# Antibody mutations against a small CPxCG-related zinc finger protein

The target, a small CPxCG-related zinc finger protein from Halobacteriales: MDCATCGGDTLLVSAPDLGAYLPGEPETVSVCRSCLSVAPAETEPTDDRTAVAALSTGLPDDPDTALALALFVTLCESLALYRSEIEVLVERIERAGVDPLSALDYLQEDPALDLALDVERRRHQLVQLLD

The starting antibody Fv, each chain numbered sequentially: VH: EVQLVESGGGLVQPGGSLRLSCVASGLTFDDYLMSWVRQAPGKGLEWVSAIRGGGGTSYYSDSVKGRFTISRDSSMNTLYLQMDSLRVEDTAVYFCARLDELEADDSSSLSVVLGYWGQGTLVTVSS VL: QSVVTQPPSVSAAPGQKVTISCSGGSFNFINFHFSWYQQLPGTAPKLLIYDDSSRPSGIPDRFSGSKSGTSATLDITGLQTGDEADYYCGTFDLRLFASVFGGGTKLTVL

Modelled complex:
């Protein structure tokens, strides 16, 4: 399926624990290979979650943490709308040993990716929220 | 066209309860943060509460926390404010409003604003 | 007491310019974006300016906003009698998850 955000190719992966952060509490999500946008999917997963971690060297090898970071990138487009979900994801990411803002900075500069999120333009709000 | 219509205001004694309703039309209720803002007679605007239309965490000002409960019914496209333990200082026009996250065309800076407002419903708390 | 301060009133004749200021003393002002609301007599507020200087669709360009390091400003040029209203600046505190409003400025058109 094509990414609704940028039109790029997507991975379809099982992510039942991330469904709490998305409409309809999906068991399968799409992850865009280019912009990391995460969206609900109605179909069965066709890809292993390890494929998400391989999209960028800035993503942790642990597939669950890589998926959480991809979802965090997605939700940061609407910081107020997803304020509570972002807080929970930040705690999860930090518990896995990853600094969320540093990860966003690295992903923004990764030539393998083309994020819709502009971290620099949101930096003051992100620092305020994550502090 | 987005329209927000409040109802349920009235006269109530201190310590009493009242439930406000706001029916929304012209929007996908689940995609927006919905809010209550109040204005005491002759005074300025005071934010009261917010909730995402699709559910999730609710937020309250310190002045109403523990006494007011915001909720929603997506099937009815309706926002509610349950007001308990009312005080004279709660006397105000209560507006239903939609929170919008807006970005300028040439930037991605986050601006959270109250983009659409209802006409308000008057709550009077008096002996 | 509002965290942000506005003059309680301003006045000018039709065709003139008015400037309404909004200042926030000790706040982390750099991290806040300001909006402006117009409240005509007996009506609900309406969004006039967002993101310090941007206008929603349908707001004429004689309304303009700006922000410095310590204040936000609403300018109204070509003043009309229909502009007589209360004007509120506002911001959103993402950490507290709360809208914060100034005390309001009554504009009188003489």
């Amino acid at each position: 399926m094509d990414c609704a955000t940028c039109g790029g190719d997507t991975l379809l992966v099982s992510a039942p624990d991330l469904g709490a952060y998305l409409p309809g509490e999906p068991e399968t999500v799409s992850v865009c290979r280019s912009c990391l946008s995460v969206a609900p999917a109605e179909t069965e997963p066709t890809d292993d979650r390890t494929a998400v971690a391989a999209l960028s060297t800035g993503l942790p090898d642990d597939p669950d943490t890589a998926l959480a970071l991809a979802l965090f990138v997605t939700l940061c487009e609407s910081l107020a709308l997803y304020r509570s979900e972002i807080e929970v994801l930040v705690e999860r990411i930090e518990r896995a040993g990853v600094d969320p803002l540093s990860a966003l900075d690295y992903l923004q500069e990764d030539p393998a990716l083309d994020l819709a999120l502009d971290v620099e333009r949101r930096r003051h709000q992100l620092v305020q929220l994550l502090d | 066209e987005v329209q927000l219509v409040e109802s349920g205001g009235g006269l109530v004694q201190p310590g009493g309860s009242l439930r406000l309703s706001c029916v929304a039309s012209g929007l996908t209720f689940d995609d927006y943060l919905m809010s209550w803002v109040r204005q005491a007679p002759g005074k300025g605007l005071e934010w009261v509460s917010a909730i995402r239309g699709g559910g999730g965490t609710s937020y309250y000002s310190d002045s109403v926390k523990g006494r007011f409960t915001i909720s929603r019914d997506s099937s009815m496209n309706t926002l509610y404010l349950q007001m308990d333990s009312l005080r004279v200082e709660d006397t105000a026009v209560y507006f239903c409003a939609r929170l919008d996250e807006l970005e300028a065309d040439d930037s991605s800076s986050l601006s959270v604003v109250l983009g659409y407002w209802g006409q308000g419903t008057l709550v009077t708390v008096s002996s | 007491q509002s965290v942000v301060t506005q003059p309680p009133s301003v006045s000018a004749a039709p065709g003139q310019k008015v400037t309404i200021s909004c200042s926030g003393g000790s706040f982390n002002f750099i991290n806040f974006h300001f909006s402006w609301y117009q409240q005509l007599p007996g009506t609900a507020p309406k969004l006039l300016i967002y993101d310090d200087s941007s206008r929603p669709s349908g707001i004429p360009d004689r309304f303009s906003g700006s922000k410095s390091g310590t204040s936000a400003t609403l300018d109204i040029t070509g003043l009309q009698t229909g502009d007589e209203a209360d004007y509120y600046c506002g911001t959103f505190d993402l950490r507290l998850f709360a809208s914060v409003f100034g005390g309001g400025t009554k504009l009188t058109v003489l």

All structures and outcomes below are computed predictions that no experiment has checked.

## Round 1

Heavy L33F, R52S and S109L come with light N31L. On the target, heavy Leu33 packs against Ala80 and Leu81, heavy Arg52 salt-bridges Glu85, heavy Ser109 grazes Arg121 and Gln125, and light Asn31 hydrogen-bonds to His124.

The combination scores above the start and becomes the baseline. In a shifted pose, heavy Phe33 meets target Leu81 and Tyr82, heavy Leu109's backbone bonds to target Gln125, and light Leu31 rests on target Gln128. Better burial of Leu81 may offset the lost salt bridge.

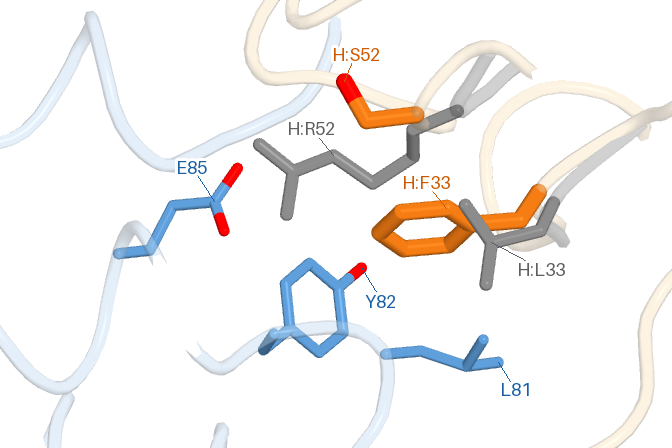
Heavy L33F and R52S by target Leu81, Tyr82 and Glu85 (blue), with the old side chains (gray) overlaid on the pose with the new (orange). In every panel, a dashed line is a polar contact in that particular model; some don't hold up in repeat predictions, and the text doesn't count them.

## Round 2

Next come heavy L99N and D100T with light L94A. Heavy Leu99 packs on target Leu81, which heavy Asp100 only brushes; light Leu94 contacts target Ala80, Arg83 and Leu129.

This ranks far lower, with no reliable pose. Removing two leucines plausibly strips too much hydrophobic contact.

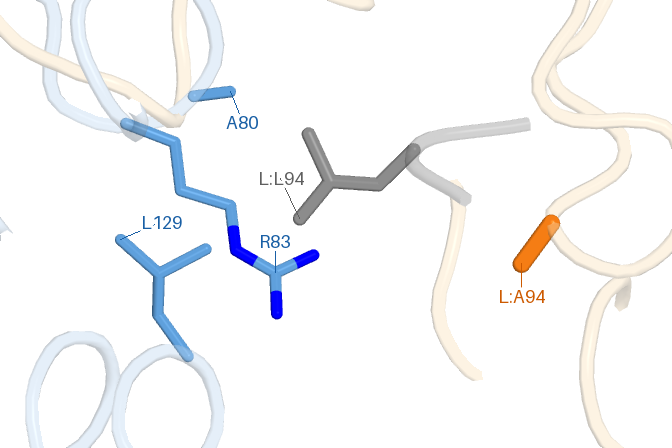
Light L94A overlaid on the baseline pose, beside target Ala80, Arg83 and Leu129.

## Round 3

Heavy L109I and L110S accompany light F32M. Heavy Leu109 bonds through its backbone to target Gln125, heavy Leu110 lies against target Leu79 and Gln125, and light Phe32 covers target Ala80.

The variant scores far below the baseline. Heavy Ile109 reaches target Ala80 and Leu129, but heavy Ser110 hardly engages and light Met32 holds no steady contact. The lost packing probably outweighs the gain.

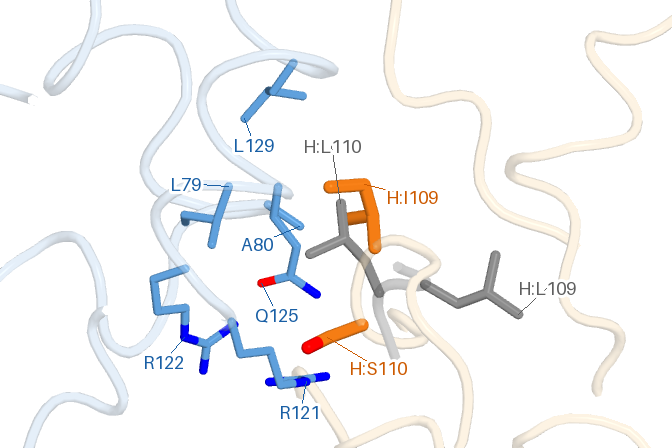
Heavy L110S and L109I near target Leu79, Ala80, Gln125 and Leu129.

## Round 4

Heavy E103W, A104Q and D106M alter CDR-H3. Glu103 sits near the target's like-charged Glu77 and Asp118, Ala104's backbone bonds to target Arg121, and Asp106 skims target Gln125.

The ranking falls steeply, and the model cannot place the antibody confidently. Any relief of repulsion may be swamped by the added bulk.

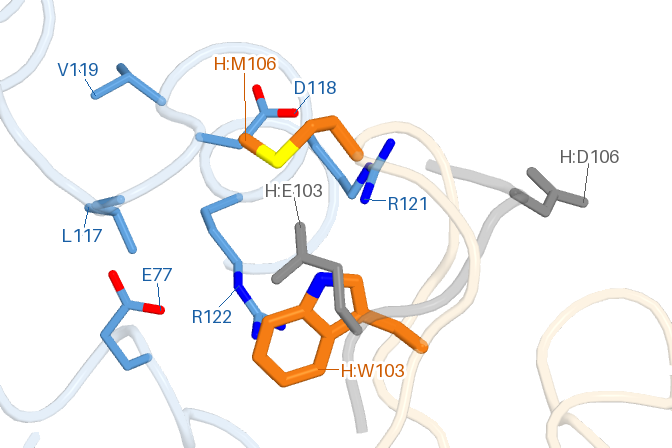
Heavy E103W and D106M overlaid on the baseline pose, near target Glu77, Asp118 and Arg121.

## Round 5

The mutations are heavy E101R, D105V, D106Y and S107K. Glu101 hydrogen-bonds to the backbone of target Leu79, Ala80 and Leu81 and salt-bridges target Arg122. Ser107 contacts target Arg121 and Gln125, which the two aspartates barely reach.

The result ranks far lower and lacks a dependable pose. Arginine cannot accept hydrogen bonds as glutamate does, and the added positive charge may repel the target's arginines.

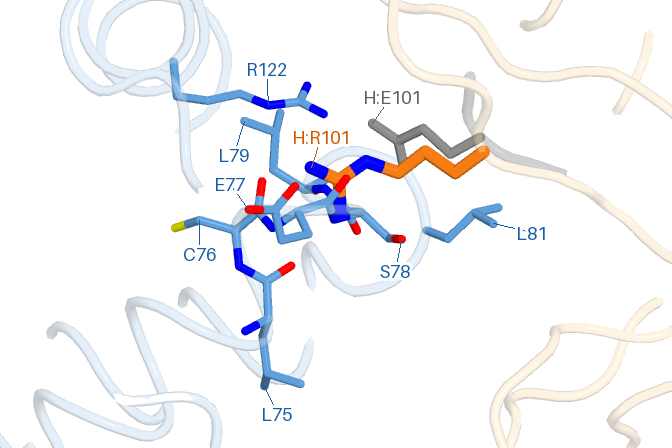
Heavy E101R overlaid on the baseline pose, by target Ser78, Leu79, Leu81 and Arg122.

## Round 6

Heavy G54V, S108L and L110N are combined. Gly54 grazes target Pro23, Ser108 grazes target Gln125 and Gln128, and Leu110 packs against target Leu79 and Gln125.

These score far below the baseline, leaving the pose uncertain. As in round 3, a polar replacement for heavy Leu110 is a suspect.

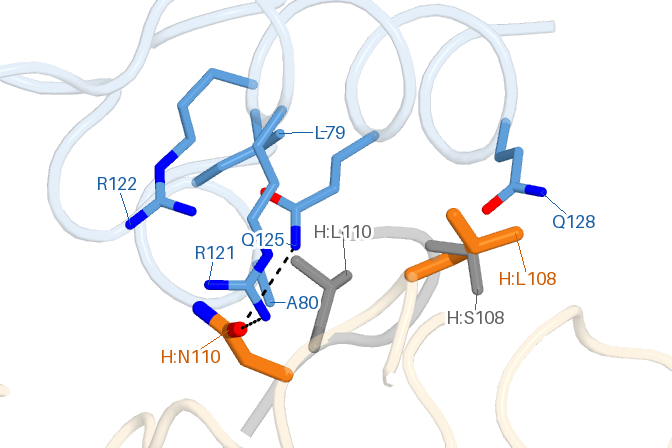
Heavy L110N and S108L near target Leu79, Gln125 and Gln128.

## Round 7

Heavy G53L alone replaces a CDR-H2 glycine that just reaches target Pro23.

It ranks lower, although the leucine packs on target Pro23 and Tyr82. The contacts don't explain this; perhaps the loop needs glycine's backbone freedom.

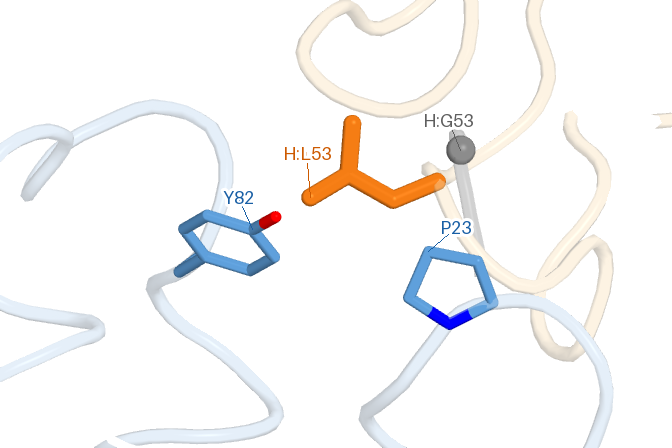
Heavy G53L beside target Pro23 and Tyr82.

## Round 8

Heavy S108D changes a serine lying loosely against target Gln125 and Gln128.

The mutant scores above the baseline and replaces it. Its contacts are just as faint, so the reason is unclear, though negative charge may suit the target helix carrying Arg121 and His124.

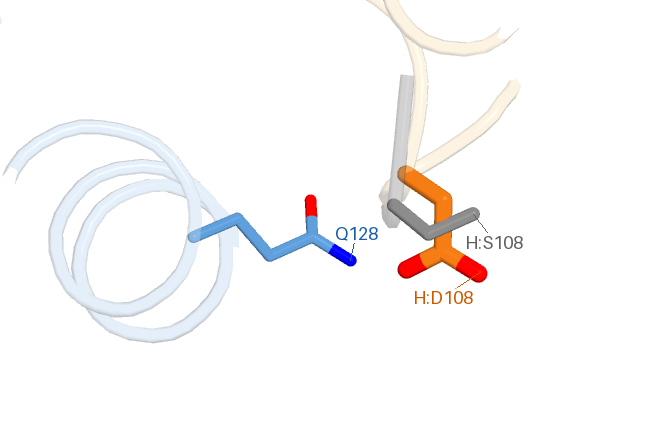
Heavy S108D next to target Gln128.

## Round 9

This round tries heavy F33L, G54Y, L99T and S107N. Phe33 and Leu99 both pack on target Leu81, Phe33 also on Tyr82. Gly54 brushes target Leu22 and Pro23, and Ser107 target Arg121 and Gln125.

The set ranks lower. As the pose moves, heavy Tyr54 gains packing on target Tyr21 through Pro23 and Tyr82, but heavy Leu33, Thr99 and Glu101 have little hold on target Leu81. That loss likely costs more than the tyrosine adds.

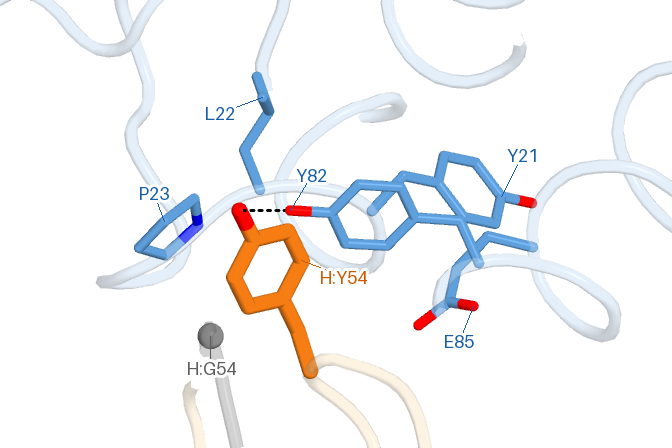
Heavy G54Y among target Tyr21, Leu22, Pro23, Tyr82 and Glu85.

## Round 10

Heavy G54S, E101T and D108Q go in together. Gly54 and Asp108 touch the target only lightly, while Glu101 bonds to the target backbone from Leu79 to Leu81.

The design drops far below the baseline, without a trustworthy pose. Threonine is probably too short to preserve those bonds, and the previously favorable aspartate is gone too.

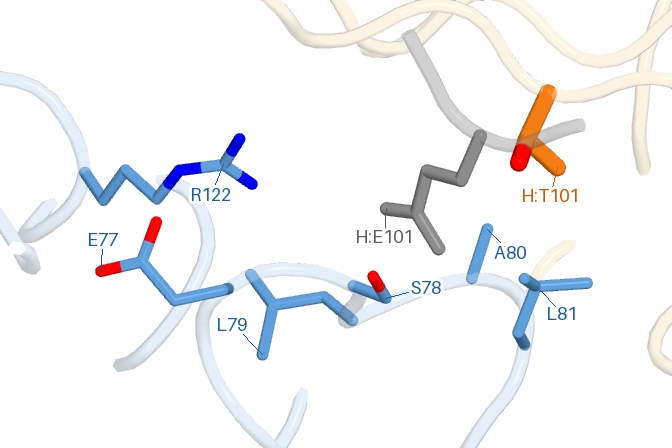
Heavy E101T by target Ser78 through Leu81.

## Round 11

Here the mutations are heavy G54I, S107R and L109K. Gly54 skims target Leu22 and Pro23, Ser107 skims target Arg121 and Gln125, and Leu109's backbone bonds to that glutamine.

This scores below the baseline. Heavy Ile54 packs on target Tyr21 through Pro23 and Tyr82, and both basic residues make backbone bonds to target Gln125. Repulsion from target Arg121, or losing the glycine, could be responsible.

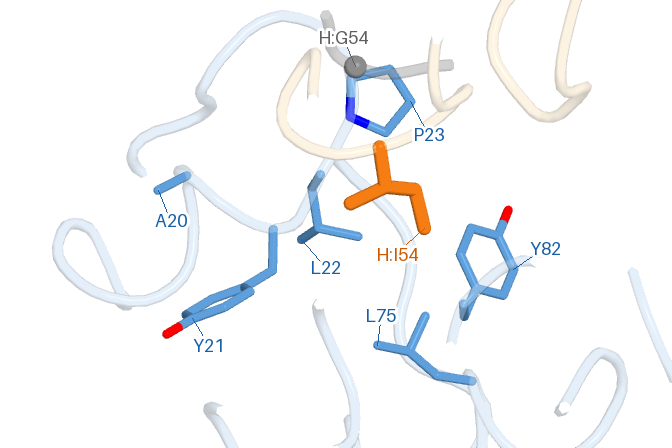
Heavy G54I against target Tyr21, Leu22, Pro23 and Tyr82.

## Round 12

Heavy T57Y joins heavy A104S and S107P. Thr57 hydrogen-bonds to target Glu85; the other two lie at the fringe of target Arg121.

The trio ranks higher and becomes the baseline. Heavy Tyr57 packs on target Ser84 and Glu85, and heavy Pro107 on target Arg121. The backbones of heavy Ser104 and Pro107 bond to target Arg121 and Gln125, respectively. Broader aromatic contact and a stiffer CDR-H3 may both contribute.

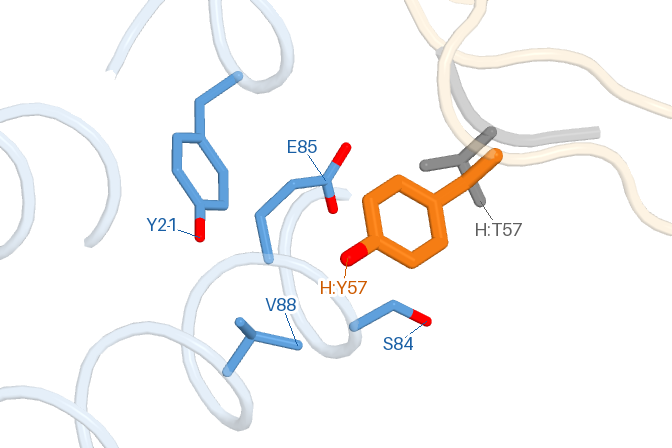
Heavy T57Y near target Tyr21, Ser84 and Glu85.

## Round 13

Heavy Y59F, D100N and S104Q follow. Tyr59 hydrogen-bonds to target Ser84, Asp100 grazes target Leu81, and Ser104's backbone bonds to target Arg121.

The variant scores far below the baseline, and no convincing pose emerges. Losing the tyrosine hydroxyl may matter, but replacing heavy Asp100 and placing glutamine at heavy 104 each accompanied an earlier collapse, so loop shape is also suspect.

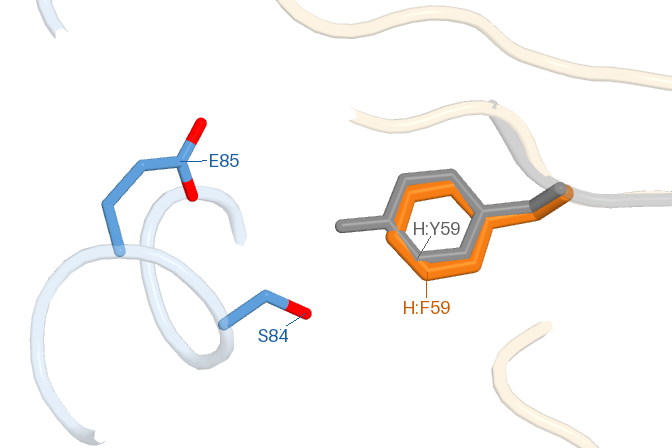
Heavy Y59F overlaid on the baseline pose, beside target Ser84 and Glu85.

## Round 14

Heavy G55L comes with light R95S and F97N. Heavy Gly55 has no consistent contact, light Arg95 barely meets target Arg83, and light Phe97 packs on target Leu81.

This ranks higher and is kept. The pose shifts: heavy Leu55 lightly touches a largely nonpolar target patch including Leu22, Val38 and Leu75, while light Ser95 and Asn97 contribute little contact. Heavy Ser52 now bonds to target Tyr82, and heavy Tyr57 to target Tyr21's backbone. The gain may come from reseating CDR-H2.

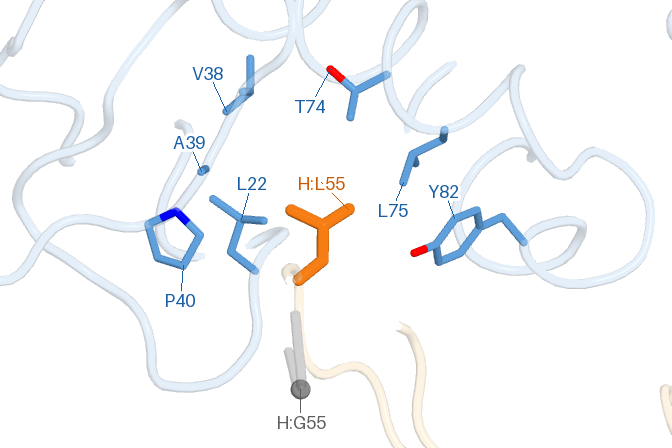
Heavy G55L near target Leu22, Val38, Leu75 and Tyr82, with the old binder overlaid on the new pose.

## What this target wants

The best design combines rounds 1, 8, 12 and 14 and ranks far above the start, with a confidently predicted interface: VH: EVQLVESGGGLVQPGGSLRLSCVASGLTFDDYFMSWVRQAPGKGLEWVSAISGGLGYSYYSDSVKGRFTISRDSSMNTLYLQMDSLRVEDTAVYFCARLDELESDDPDLLSVVLGYWGQGTLVTVSS VL: QSVVTQPPSVSAAPGQKVTISCSGGSFNFILFHFSWYQQLPGTAPKLLIYDDSSRPSGIPDRFSGSKSGTSATLDITGLQTGDEADYYCGTFDLSLNASVFGGGTKLTVL

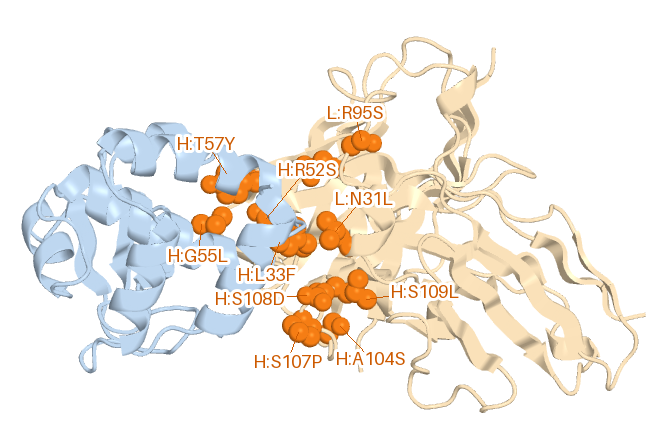
The final complex, target pale blue and binder pale orange, with side chains that differ from the start as orange spheres.

The predictions favor gripping the target's Leu79 to Leu81 loop with heavy Glu101 on its backbone and hydrophobic side chains around it: heavy Phe33, Leu99 and Val112, and light Phe32 and Phe92. Heavy Leu110 and light Leu94 cover target Leu129.

Around target Tyr82 and Glu85, they favor a small hydroxyl at heavy 52 and tyrosines at heavy 57 and 59. The neighboring target helix appears to suit acids, with heavy Glu103 pairing with Arg121 and heavy Asp108 bonding to His124.

The model argues against adding positive charge to CDR-H3, making its leucines polar, or replacing heavy Asp100, Gly53 or Gly54, even where new contacts appear. Only heavy G53L and S108D were tested alone, so the other preferences are inferred from combinations and modelled contacts.